# Reading an antibody interface on a DUF3793 family protein

The target, a DUF3793 family protein from Bacillota: MSRETWEILQQMEPKDVELQLALQCAPLIAGLKPSNLFNIPCEGVCQVRELIRDTGISMYVLFSTGRKAAVLLYRRESLEEYMEQEQVKRMLHKLGYQDTSLEAVLPVFRMRYRRYMQERRDFPHEMGLLLGYPVEDVRGFIEHQGRDYLCTGYWKVYENLEQKQQLFQRFEYAKENLVLLLSYGVGMADIMDIFGGTGQKTLYQECAG

The starting antibody Fv: VH: EVQLVESGGGLVQPGGSLRLSCAASGLKLFYNDLRWVRQAPGKGLEWVSLIYDDDETMYADSVKGRFIISRHNSKNILYLQMNSLRAEDTAVYFCARDGKKGSLDVWGQGTAVTVSA VL: DIQLTQSPSFLSASVGDRVTITCRASQGISSRLAWYQQKPGRAPKLLIYAASILQSGVPSRFSGSGSGTVFTLTISSLQPEDFATYYCQQSFSSSYTFGQGTKLEIK

The site combined helical residues, including R49, E50, R76, E80, E103, L106, P107 and R110, with strand residues S58 to V61 and Y74, and loop residues R53 and D54. Much of it was charged, but Y60, L106 and P107 offered a nonpolar patch.

Binder residues carry H: for the heavy chain or L: for the light chain, and target residues have no prefix. Numbering is sequential along each chain and follows no antibody scheme. All structures here were modeled, so every effect on binding is a prediction, not a measurement. Each variant was built on and compared with the parent sequence, meaning the best design up to that point.

## Aromatic side chains in CDR-H2 and CDR-H1

H:Y52W was predicted to be neutral. In CDR-H2, the tyrosine had rested against target R49, and the tryptophan did the same, while H:E56 picked up a contact with V61. An aromatic face suits the long side chain and flat guanidinium group of arginine, and apparently either ring could provide one. The parent sequence kept its tyrosine.

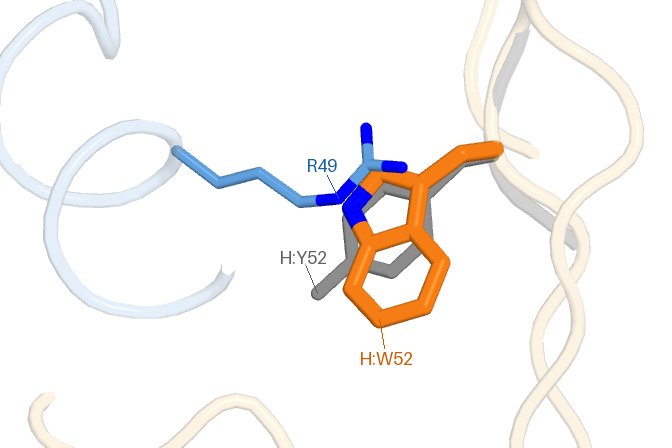
H:Y52W beside target R49, with the old side chain in gray, the new one in orange and target residues in blue. These views use one predicted model apiece and draw its polar contacts as dashes; the discussion ignores those that don't recur across predictions.

With H:F30K, predicted binding was far weaker. This CDR-H1 phenylalanine had nestled against Y60, E103, L106 and P107, and with lysine the model could not place the antibody reliably. A lysine might in principle pair with E103, but the largely nonpolar patch probably needed the shape and hydrophobic surface of the phenyl ring. The edit was dropped.

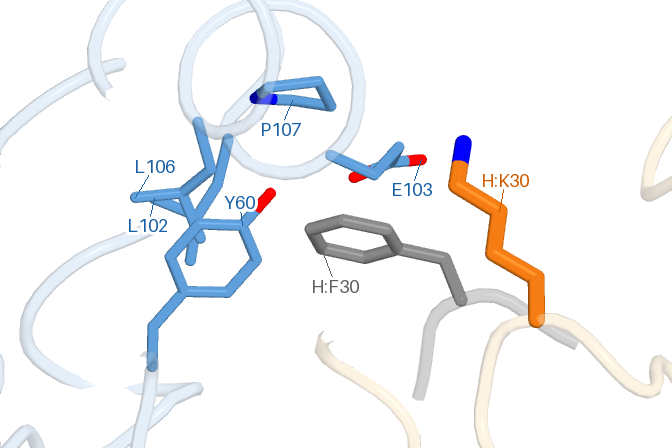
H:F30K with target Y60, L102, E103, L106 and P107.

The triple variant H:F30N/H:D55H/H:D98W was a much poorer predicted binder. It replaced the same phenyl ring with a small amide and removed the CDR-H2 carboxylate that had formed a salt bridge with R110. It also put a bulky ring at H:D98, a CDR-H3 position that had made no consistent target contact. No dependable complex emerged, and this variant alone could not apportion the loss among its edits. None was kept.

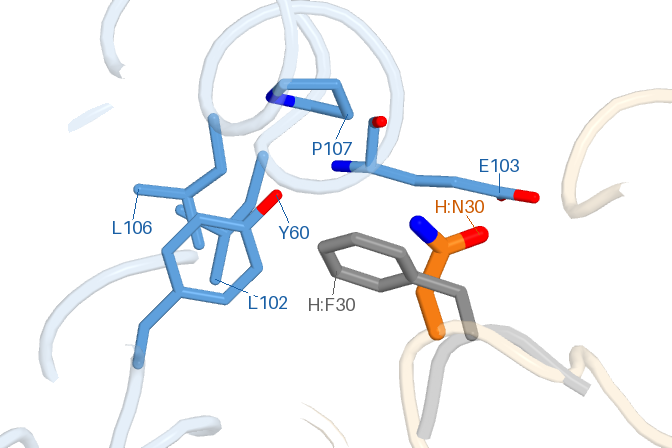
H:F30N in the triple variant, laid onto the earlier design's pose, with target Y60, L102, E103, L106 and P107.

Taken alone, H:F30N was predicted to be strongly deleterious. The packing against Y60, E103, L106 and P107 gave way to an uncertain binding mode, presumably because asparagine was too short and polar to cover that surface. This edit was thus sufficient to account for the triple variant's result, leaving the effects of H:D55H and H:D98W unknown. H:F30 stayed.

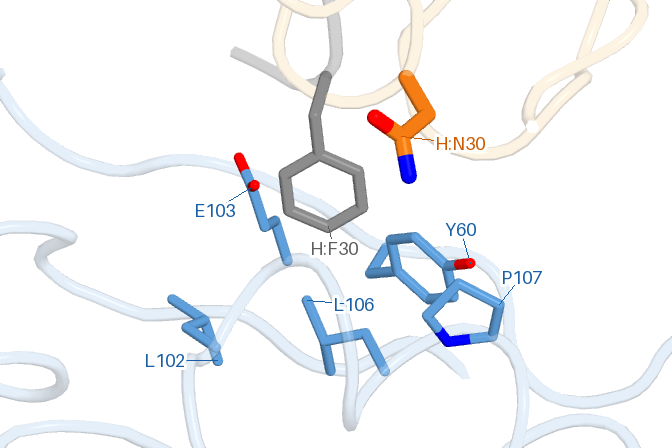
The single edit H:F30N with target Y60, L102, E103, L106 and P107.

## The CDR3 loops

L:F92L left predicted binding essentially unchanged. The CDR-L3 phenylalanine had only grazed E50, as did the leucine. Unlike H:F30, this ring lay at the margin of the interface, which likely explained why a smaller hydrophobic side chain could stand in for it. The edit was not adopted.

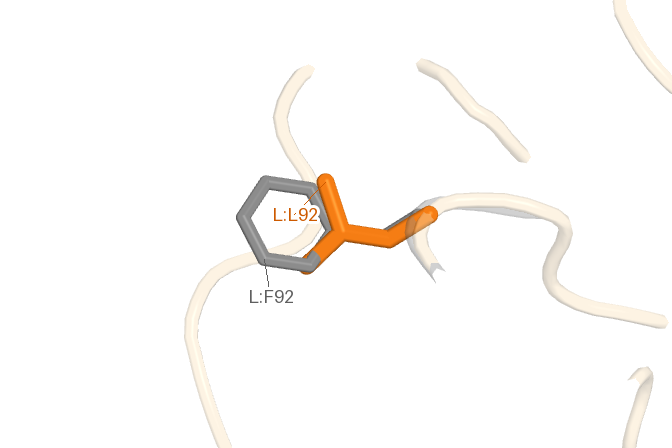
L:F92L, with no target residue close enough to be drawn.

The predicted effect of H:G102A was neutral. The CDR-H3 glycine had brushed R53 and D54, whereas the alanine packed against R53, and H:E56 again gained a contact with V61. There seemed to be room for a methyl group, but the extra contacts brought no clear benefit, and the parent sequence retained glycine.

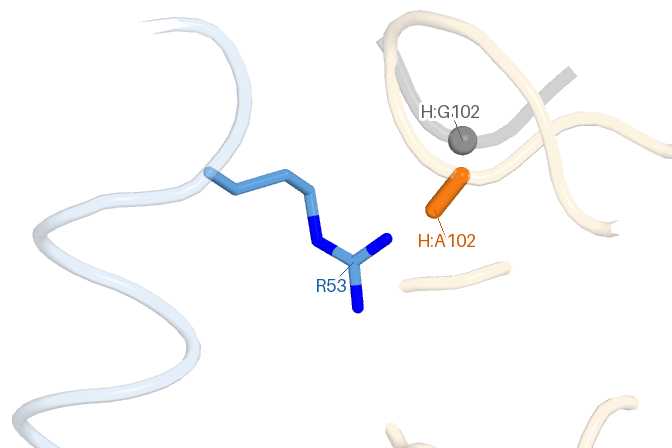
H:G102A beside target R53.

## The binder's face toward the target arginines

By the model, H:Y31R/H:Y52E/L:Y96W was far less likely to bind. Each tyrosine had had a partner: H:Y31 in CDR-H1 lay against R76 and hydrogen-bonded to E80, H:Y52 lay against R49, and L:Y96 in CDR-L3 hydrogen-bonded to R53. The variant had no well-defined placement on the target.

On paper, the new arginine could have paired with E80 and the new glutamate with R49. However, both cost an aromatic face, the arginine risked repulsion from R76, and the tryptophan lacked the tyrosine hydroxyl. Any of these could have contributed, and all three edits were discarded.

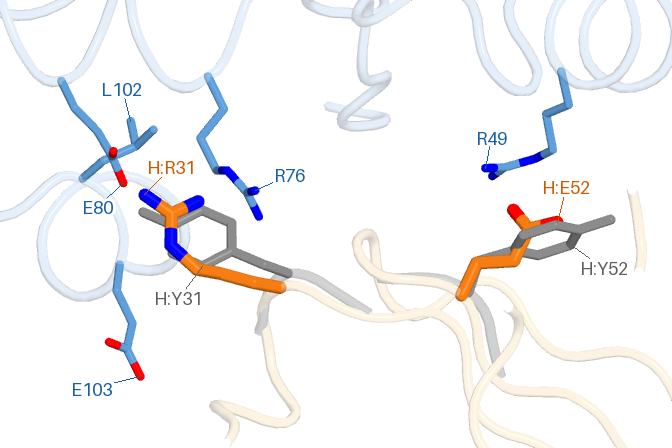
H:Y31R/H:Y52E in the triple variant, laid onto the earlier design's pose, with target R49, R76, E80, L102 and E103.

H:Y31E/H:D53L/H:K101A also had a large negative predicted effect. Glutamate replaced the tyrosine that had engaged R76 and E80, possibly bringing like charges together at E80. Leucine replaced a CDR-H2 aspartate that had lightly touched S58, M59 and Y60. Alanine shortened the CDR-H3 lysine that had packed against target D54, although the hydrogen bond from that lysine's backbone did not in principle require its side chain. With the resulting complex uncertain and no edit isolated, the cause remained open, and the parent sequence stood.

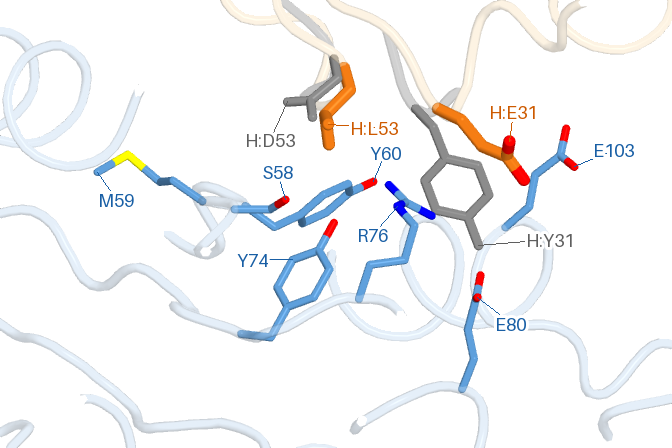
H:Y31E/H:D53L with target S58, M59, Y60, Y74, R76, E80 and E103.

H:F30Y made predicted binding much weaker. Although it added only a hydroxyl to the ring that had sat against Y60, E103, L106 and P107, the model no longer settled on a binding mode. The hydroxyl may have been crowded, or buried without a hydrogen-bond partner. Together with the lysine and asparagine results, this suggested a closely fitting nonpolar site for which aromaticity alone was insufficient. Phenylalanine remained.

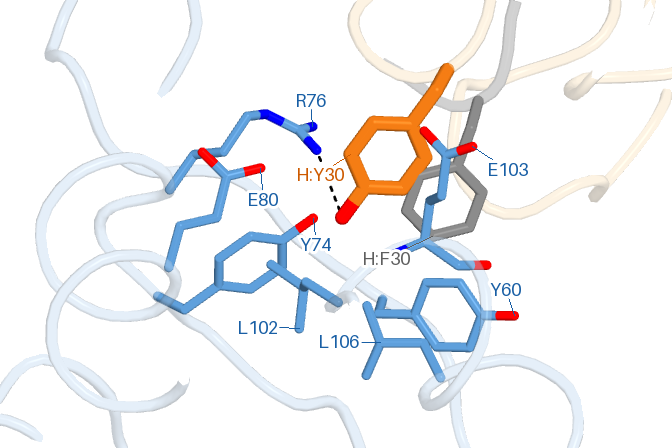
H:F30Y with target Y60, Y74, R76, E80, L102, E103 and L106.

The H:R35N variant was a far poorer predicted binder. This CDR-H1 arginine had sat near target R53, an apparently unfavorable pairing of positive charges, yet replacing it left no trustworthy complex. The target contacts did not explain the result. The arginine may have supported the antibody's own loop structure, and it was retained.

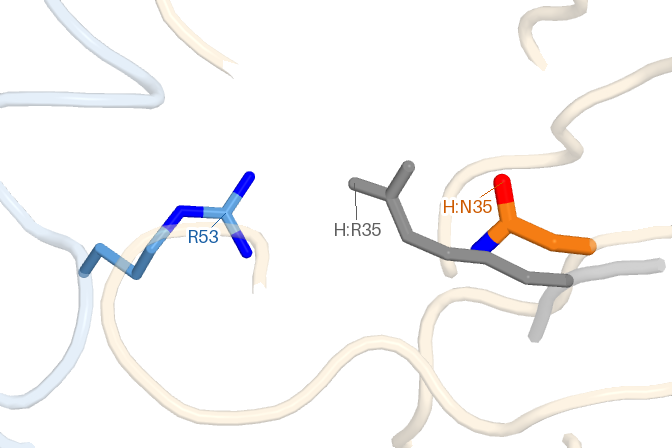
H:R35N near target R53.

H:D54M was predicted to be highly deleterious. This CDR-H2 aspartate had formed a salt bridge with R49, packed against Y60 and hydrogen-bonded to the backbone of V61, while its own backbone hydrogen-bonded to R110. With methionine, the antibody's position became uncertain. A short carboxylate can both pair with arginine and accept a backbone hydrogen bond, and the longer, uncharged methionine probably could replace neither interaction. The edit was rejected.

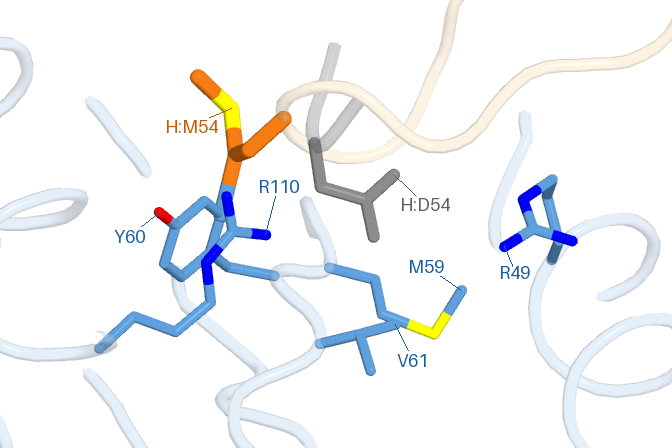
H:D54M with target R49, M59, Y60, V61 and R110.

H:Y52G left the antibody much less likely to bind, by the model. Glycine removed the ring that had lain against R49, and no reliable complex was found. Since tryptophan had been tolerated, the position seemed to need a broad side chain more than tyrosine specifically, though glycine could also have loosened CDR-H2. The parent sequence was still the starting design.

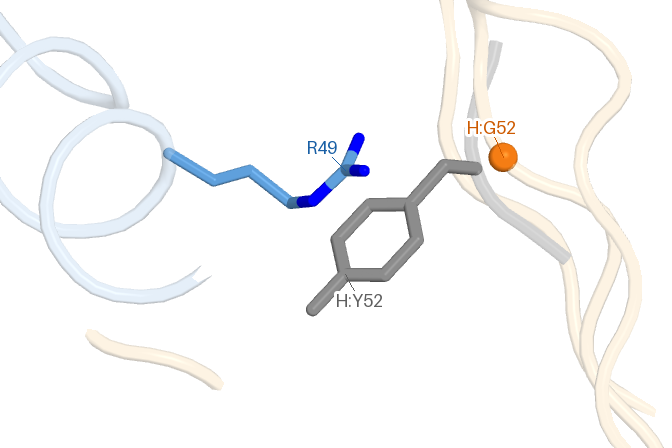
H:Y52G beside target R49.

## Around the target's R53 loop and the adjoining strand

For H:Y52W/L:R32K/L:S91T, predicted binding was stronger. The tryptophan kept the packing against R49, and H:E56 gained its contact with V61. In CDR-L1, L:R32 had formed a salt bridge with target D54 but had also sat near the like charge of R53; the lysine did neither and only skimmed E50. In CDR-L3, the backbone hydrogen bond from L:S91 to R53 disappeared, and the threonine had no persistent target contact. H:K101 also lost its packing against D54.

Because H:Y52W alone had been neutral, the gain presumably involved the light-chain edits, alone or in concert with it. Relief of repulsion near R53 was one plausible reason, but neither light-chain edit was isolated, and the lost contacts left the explanation incomplete. All three edits were carried into the new parent sequence.

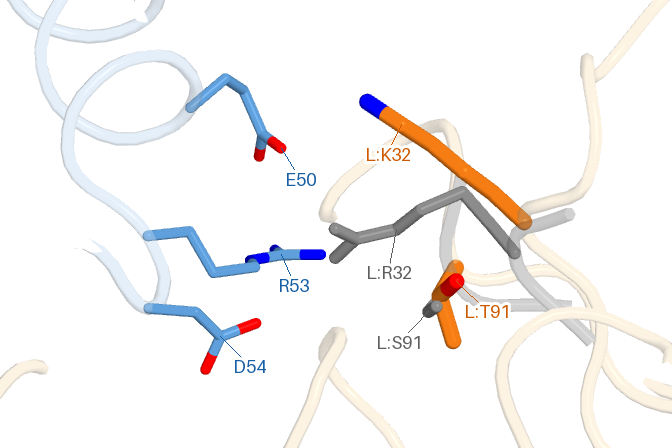
L:R32K/L:S91T with target E50, R53 and D54.

On this background, H:D55R/H:G99S/H:G102N had a strongly negative predicted effect. H:D55 had formed a salt bridge with R110, so arginine reversed the charge facing a positive partner. The CDR-H3 glycines H:G99 and H:G102 had made only glancing contact with D54 and R53, respectively, and these replacements might have crowded or reshaped the loop. The model gave no convincing complex. Charge reversal was a natural suspect, but it was not tested alone, and none of the edits was kept.

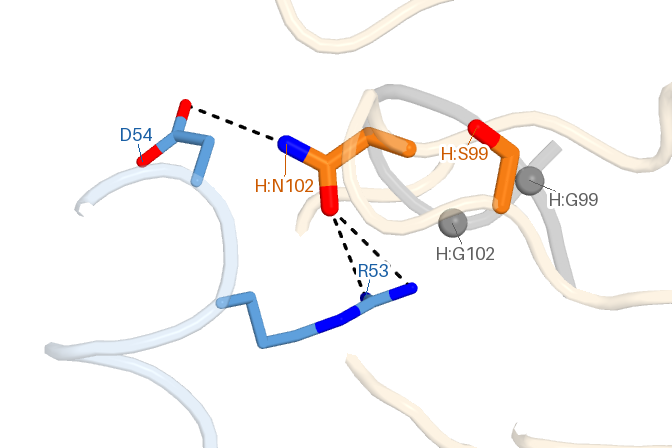
H:G99S/H:G102N with target R53 and D54.

H:D53N was predicted to be beneficial. The CDR-H2 aspartate had made light contact with S58, M59 and Y60, and the asparagine kept these while also reaching R49 and Y74, just as lightly. The aspartate had had no salt bridge to the target, so a neutral amide of similar size may have been easier to bury against the strand. Such faint contacts could not establish the reason. The edit joined the parent sequence.

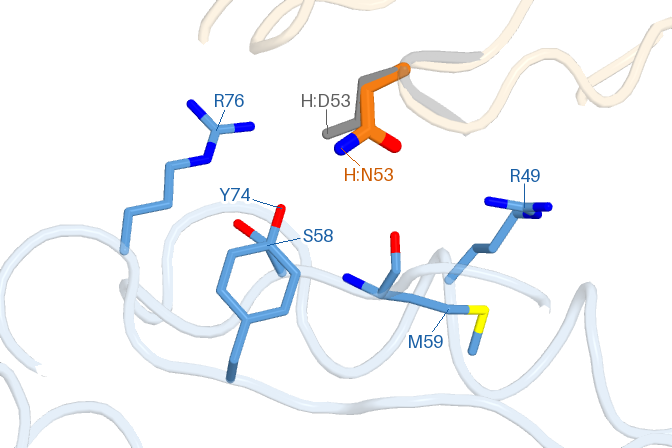
H:D53N with target R49, S58, M59, Y74 and R76.

## The whole interface

The best design overall carried H:Y52W/H:D53N/L:R32K/L:S91T. It was a far better predicted binder than the starting antibody, and its interface was modeled with confidence.

Its sequence: VH: EVQLVESGGGLVQPGGSLRLSCAASGLKLFYNDLRWVRQAPGKGLEWVSLIWNDDETMYADSVKGRFIISRHNSKNILYLQMNSLRAEDTAVYFCARDGKKGSLDVWGQGTAVTVSA VL: DIQLTQSPSFLSASVGDRVTITCRASQGISSKLAWYQQKPGRAPKLLIYAASILQSGVPSRFSGSGSGTVFTLTISSLQPEDFATYYCQQTFSSSYTFGQGTKLEIK

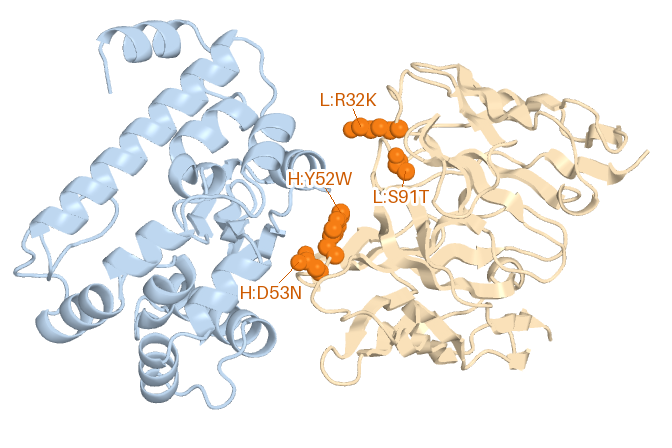
The whole final complex, with the target in pale blue, the binder in pale orange and side chains that differ from the start as orange spheres.

## What this target wants from a binder

The predictions favored an interface carried by the heavy chain. Single edits gave the clearest support for phenylalanine at H:30 against Y60, L106 and P107, a large aromatic ring at H:52 against R49, and aspartate at H:54 linking R49 with the V61 backbone. They also favored asparagine over aspartate at H:53, and keeping H:R35 despite its proximity to R53.

Around that core, the final model paired H:K28 with E103, H:D55 with R110 and H:D98 with R53 in salt bridges. H:Y31 engaged R76 and E80, H:E56 packed against V61, and the H:K101 backbone hydrogen-bonded to target D54. These positions were never edited singly, so the case for preserving them was less direct. Likewise, L:K32 and L:T91 were favored only as a set with H:W52.

The predictions argued against polar or charged groups at H:30, even a single hydroxyl, against removing the ring at H:52, and against trading the H:54 carboxylate for a hydrophobic side chain. More tentatively, they discouraged charged replacements for H:Y31 and a positive charge facing R110.